Client: The target is an Hpt domain-containing protein from Zoogloea.

Target sequence: MTDNPLTTPLTGTLVDWQALEAQFKGKTRFVTGLAEKALKQYRSSAEQLHAMAAGSGDYPEISFLAHSIKGTAGTLKADLVHNQASETDLAARAARPECRNMAGDLAELLEALMVELEARIRNQPA

Starting binder: SLTGEELVEFLEKMKKKPGNPKDEIVKELEKFLADPEAVLKITEKQIVDLLFILFDFPAEQNIEPSDPKVVEGQKLLREIIDKKEELEKAQ

Predicted structure:
Amino acid sequence: MTDNPLTTPLTGTLVDWQALEAQFKGKTRFVTGLAEKALKQYRSSAEQLHAMAAGSGDYPEISFLAHSIKGTAGTLKADLVHNQASETDLAARAARPECRNMAGDLAELLEALMVELEARIRNQPA
Amino acid sequence: SLTGEELVEFLEKMKKKPGNPKDEIVKELEKFLADPEAVLKITEKQIVDLLFILFDFPAEQNIEPSDPKVVEGQKLLREIIDKKEELEKAQ
């Protein structure tokens, strides 16, 4: 049974929000703005990753997408997503067919991250 | 100095430019930071756009997100945020 961040009292299971807020000196609107842009991009990324797990695209395409998620997730302080993206990227660069299963696992982590980002955006005062 | 809109366009172009133009990005951000009129006029949306472009830049250039110039560019954008707020409070 996967965690449901919306029902869990724990703050930020995937994103280190405290570290991210501190990087912007508590200027929450920039953190929210980044979350909004990432969420918008990640909707397309998650769909592509599921398709790649099912056989779509070649390994260089998987590597490019995983590398992009590695960069953005790392900057958002989402280390579990970053690490899965890094491993997926490496497997795809090595032309290892298991990178497709790893892309599927990444898609699931990315979707959990998207739920967390959406909840953060929803809970921000105007 | 570039306007906020021109700076967004510039970074989008540099993100896709071959040859990893990270030095050009840092130089232009430093120039922007040094221009109080430009800093006052840039919108918060444009700053968020710039931050996200720099978050995406390592993938487009196939470099590590920890690259010192990329990190410096991100730091410069945070300095622009701080400078803008400082200048607005002085008014």

Consultant: All structures and binding effects here are inferred by computation, not observed.

Client: The first candidate changes the binder's E to D at position 44, in helix 4. What happens?

Consultant: Predicted affinity is lower. Both side chains rest against target R29 and F30 and form a salt bridge with R29, so the contacts don't explain the drop. Aspartate's shorter reach may matter.

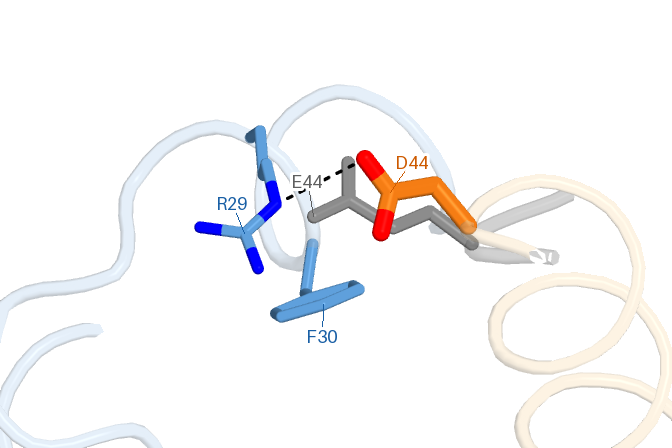
E to D at position 44 beside target R29 and F30, with the old side chain gray, the new one orange and target residues blue. Each close-up shows one of several predicted models, with close polar atoms joined by dashes; the description keeps to bonds found in a majority of the models.

Client: What about P to L at loop position 65?

Consultant: The modelled interface deteriorates sharply. Leucine still meets target G71, but binder V48 loses target L34. Proline's rigid ring may help shape this loop.

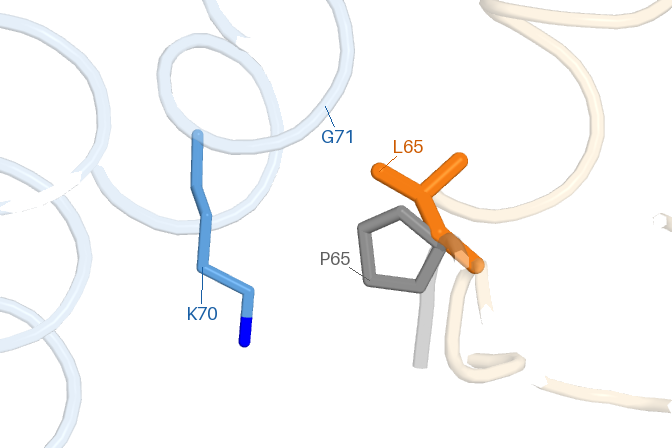
P to L at position 65, with target K70 and G71.

Client: And F to Y at position 52 in helix 4, with I to F at position 81 in helix 5?

Consultant: That pair is predicted to be very harmful. Y52 gains a hydrogen bond to target Q41 but loses T72. I81 touches target F24, K27 and F30, whereas F81 keeps only F30. Either mutation could be responsible.

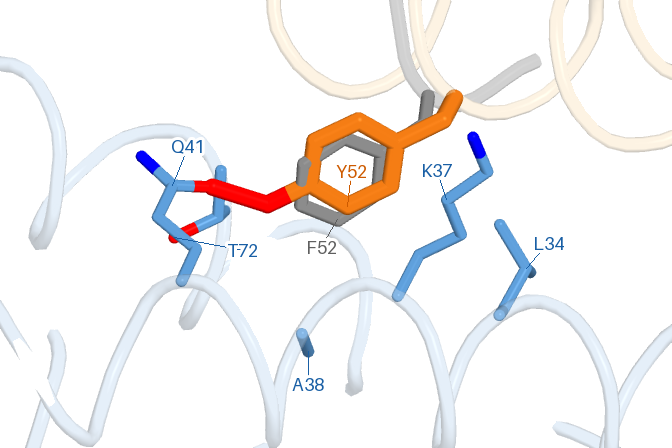
F to Y at position 52, with target K37, A38, Q41 and T72.

Client: D to E at position 56 and E to Y at position 60, both in helix 4?

Consultant: This candidate is far superior by the score and becomes the baseline. D56 only grazes the target, while the longer E56 hydrogen-bonds to target Q41. Y60, like E60, lies against target F64, whose ring may prefer an aromatic partner. Neither mutation can take sole credit.

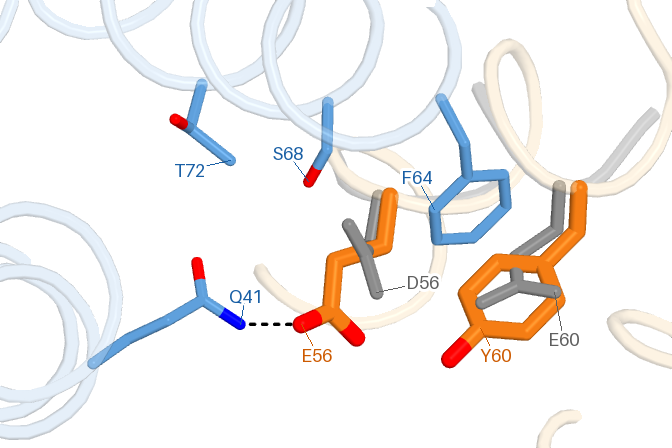
D to E at position 56 and E to Y at position 60, with target Q41 and F64.

Client: K to E at position 31 in helix 2, plus V to I at position 48 in helix 4?

Consultant: They are predicted to be neutral, so the baseline stands. Position 31 makes no lasting contact either way. The larger I48 adds target F30 to valine's G33, L34 and K37, without evident benefit.

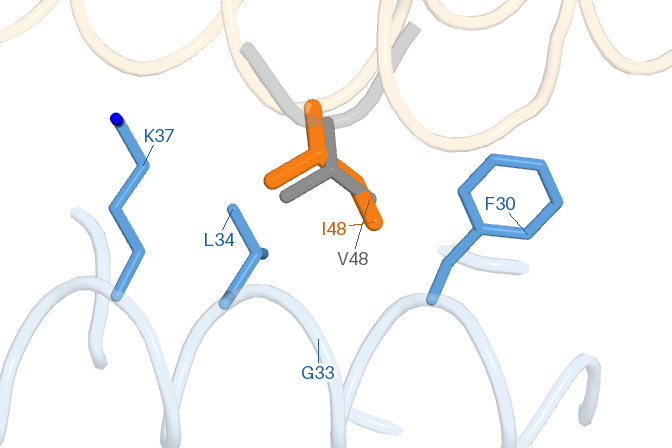
V to I at position 48, with target F30, G33, L34 and K37.

Client: How does D to A at position 82, in helix 5, fare?

Consultant: It is predicted to be deleterious. D82 forms salt bridges with target K25 and K27. Small, uncharged alanine engages neither, which probably explains the cost.

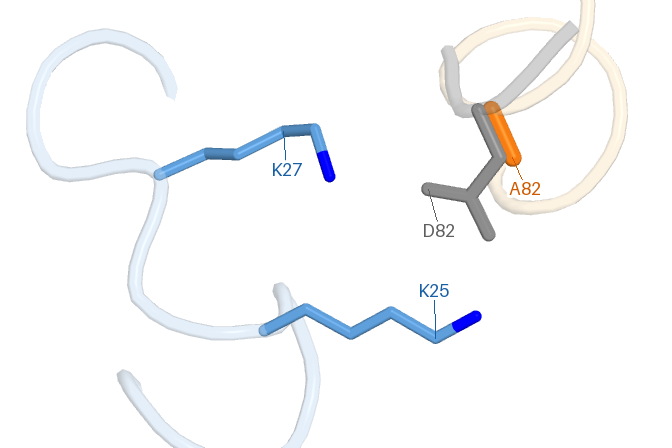
D to A at position 82, with target K25 and K27.

Client: E to Y at loop position 64?

Consultant: This candidate is inferior by the score. The salt bridge to target K70 disappears, and tyrosine finds no stable contact to replace it.

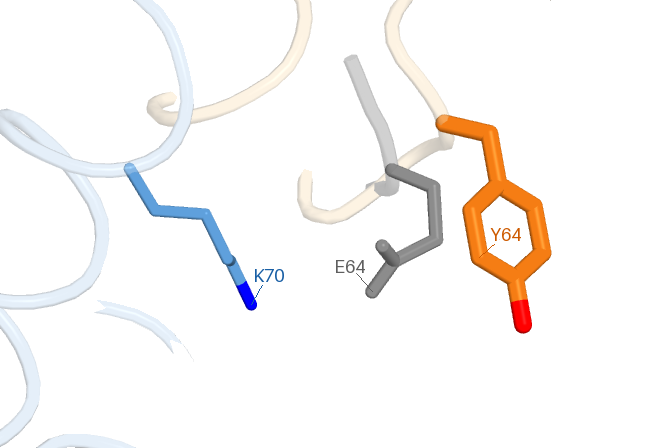
E to Y at position 64, with target K70.

Client: What about F to Y at position 52 alone?

Consultant: Predicted affinity is higher, and the mutation joins the baseline. The ring keeps target K37, A38, Q41 and T72, and tyrosine adds a hydrogen bond to Q41. That casts suspicion on binder F81 in the earlier pair, although the baseline has since changed.

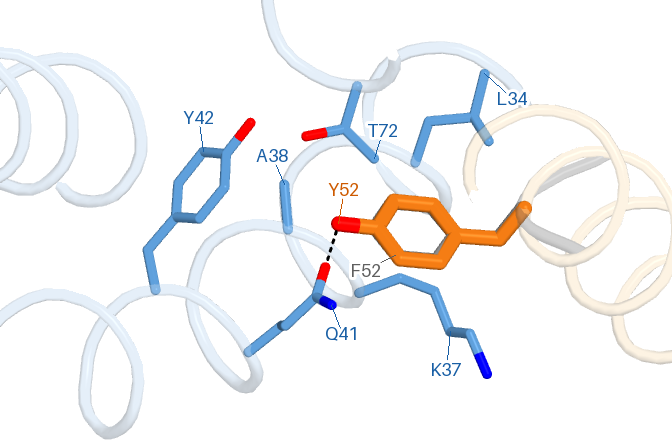
F to Y at position 52, with target K37, A38, Q41, Y42 and T72.

Client: And F to G at position 55, in helix 4?

Consultant: The modelled interface improves, so G55 is carried forward. F55 sits against target L34, T72 and T75, while glycine hardly reaches the surface. Binder Y52 also loses its hydrogen bond, and V48 loses target K37. These losses don't explain the gain; perhaps the ring crowds the site.

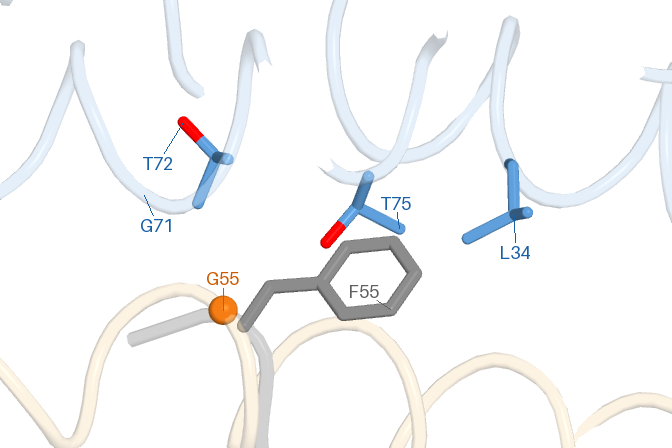
F to G at position 55, with target L34, G71, T72 and T75.

Client: E to K at position 44 with A to S at position 59, both in helix 4?

Consultant: Predicted affinity is much lower. K44 keeps target F30 but loses R29, whose positive charge may repel it. A59 nestles against target F64, H67 and S68, while the more polar serine retains only F64. The two effects can't be separated.

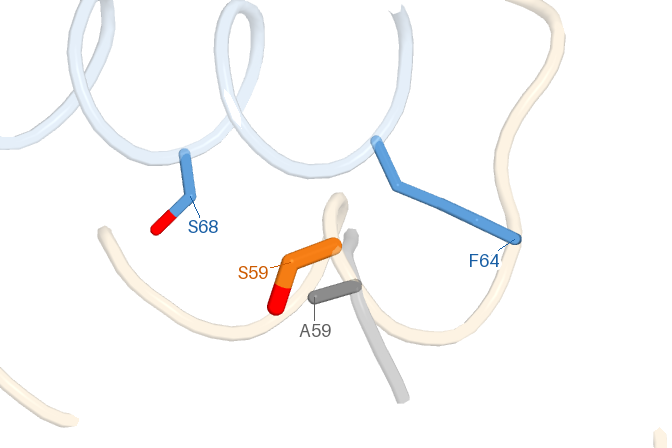
A to S at position 59, with target F64 and S68 and the old binder overlaid on the new pose.

Client: G to Y at position 55, plus I to F at loop position 63?

Consultant: Together they are predicted to be strongly deleterious. Y55 regains target L34, T72 and T75, and binder Y52 and E56 hydrogen-bond to target Q41. F63 preserves the backbone hydrogen bond to target H67. The contacts give no clear cause, though either ring may be too bulky.

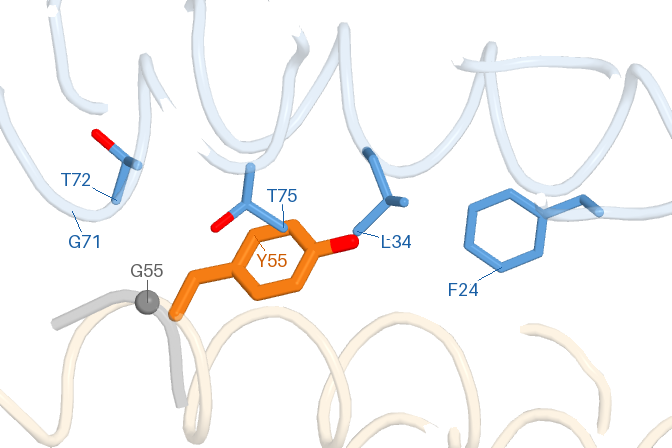
G to Y at position 55, with target L34, T72 and T75.

Client: What does E to T at position 56 do?

Consultant: It is predicted to be harmless but brings no gain, so E56 stays. In this baseline glutamate merely brushes target Q41, S68 and T72, and threonine skims the last two, so little seems at stake.

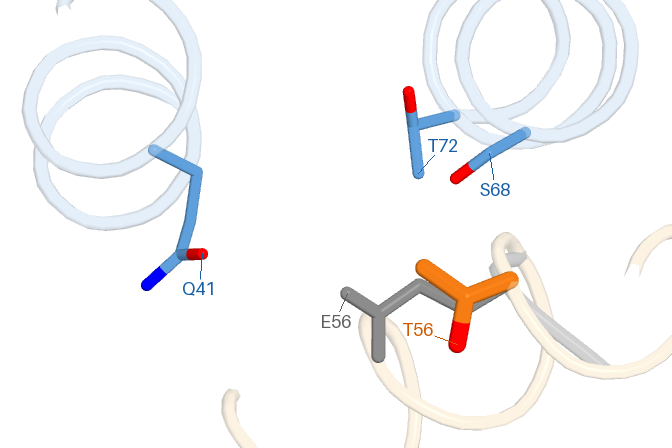
E to T at position 56, with target Q41, S68 and T72.

Client: E to R at position 44, with N to L at loop position 62?

Consultant: This candidate is far inferior by the score. It can't be placed reliably on the target, so its contacts are unknown. Arginine presumably forfeits the salt bridge to target R29, and leucine's side chain cannot copy asparagine's hydrogen bond to target R93. Either could matter.

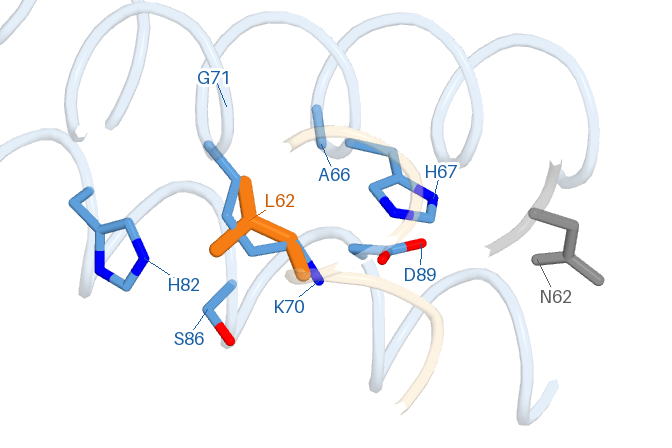
N to L at position 62, overlaid on the earlier design's pose, with target H67, K70, S86 and D89.

Client: I to G at position 47 in helix 4, and I to T at position 81?

Consultant: The modelled interface deteriorates greatly. Both isoleucines cover target F30, with I81 also reaching target F24 and K27, and neither replacement holds a contact. The binder shifts, and its E44 loses the salt bridge to target R29. Lost hydrophobic packing is a likely cause, with each mutation's share unknown.

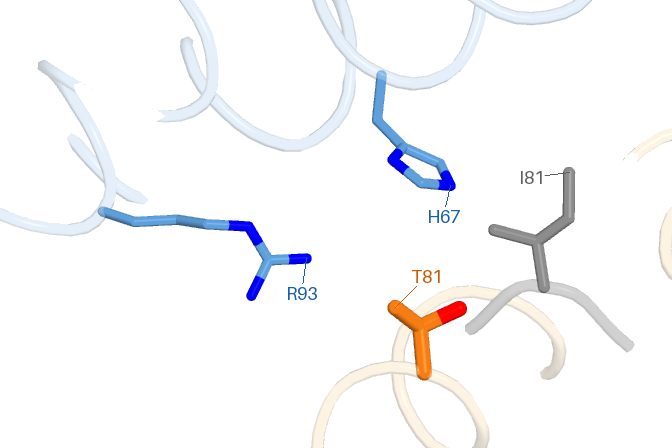
I to T at position 81, with target H67 and R93 and the old binder overlaid on the new pose.

Client: How about E to Q at position 44?

Consultant: Predicted affinity is about unchanged, and the baseline keeps E44. Glutamine still touches target R29 and F30, replacing the salt bridge with hydrogen bonds to R29 and its backbone. Given aspartate's result, length and polar pairing seem more important than negative charge.

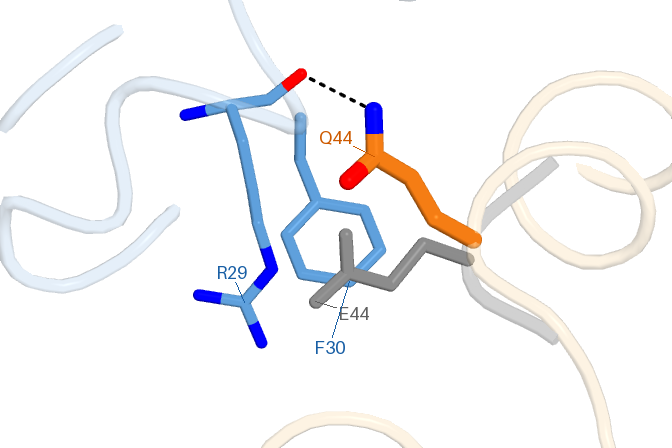
E to Q at position 44, with target R29 and F30.

Client: Y to T at position 52, with G to Q at position 55?

Consultant: The combination is predicted to be harmful. Threonine trades tyrosine's packing against target K37, A38, Q41 and T72 for glancing contacts, while Q55 settles against target T72 and T75. Losing the ring, filling glycine's space, or both may be responsible.

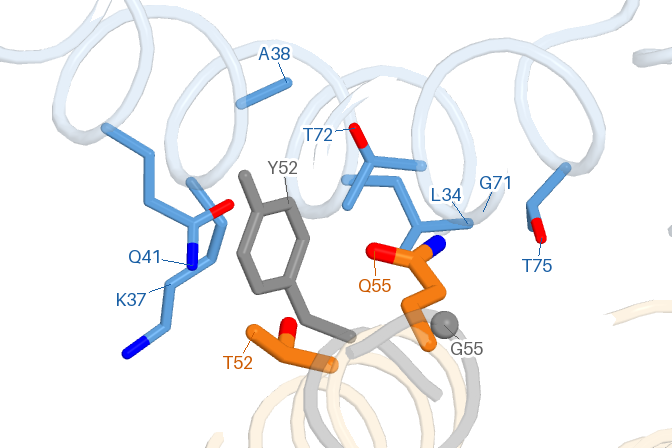
Y to T at position 52 and G to Q at position 55, with target K37, Q41, T72 and T75.

Client: Which candidate is best overall?

Consultant: The one carrying F to Y at position 52, F to G at position 55, D to E at position 56 and E to Y at position 60. It is far superior to the start by the score, and its interface is confidently predicted.

Its sequence: SLTGEELVEFLEKMKKKPGNPKDEIVKELEKFLADPEAVLKITEKQIVDLLYILGEFPAYQNIEPSDPKVVEGQKLLREIIDKKEELEKAQ

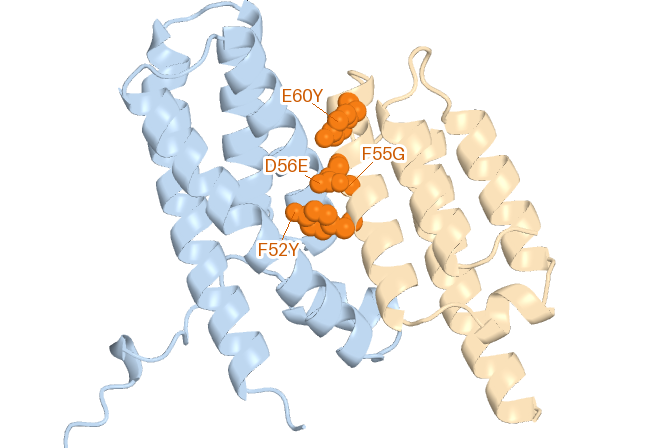
The final complex, with the target pale blue, the binder pale orange and side chains that differ from the start as orange spheres.

Client: So what does this target want from a binder?

Consultant: The predictions favor aliphatic side chains at binder positions 47, 48, 51 and 81, covering target F24, F30 and L34. Along helix 4 they prefer tyrosine at 52 and glycine at 55, with A59 and Y60 against target F64, though neither of those two is tested alone.

Around that core, binder D49, E64, D82 and E85 pair with target lysines, and position 44 suits glutamate or glutamine facing target R29. In the binder's loop, N62 and the I63 backbone supply hydrogen bonds, and proline is favored at 65.

The predictions argue against shortening 44 or removing the acids at 64 and 82. Less certainly, because the mutations come in pairs, they disfavor positive charge at 44, replacing the isoleucines at 47 and 81, and adding bulk at 63.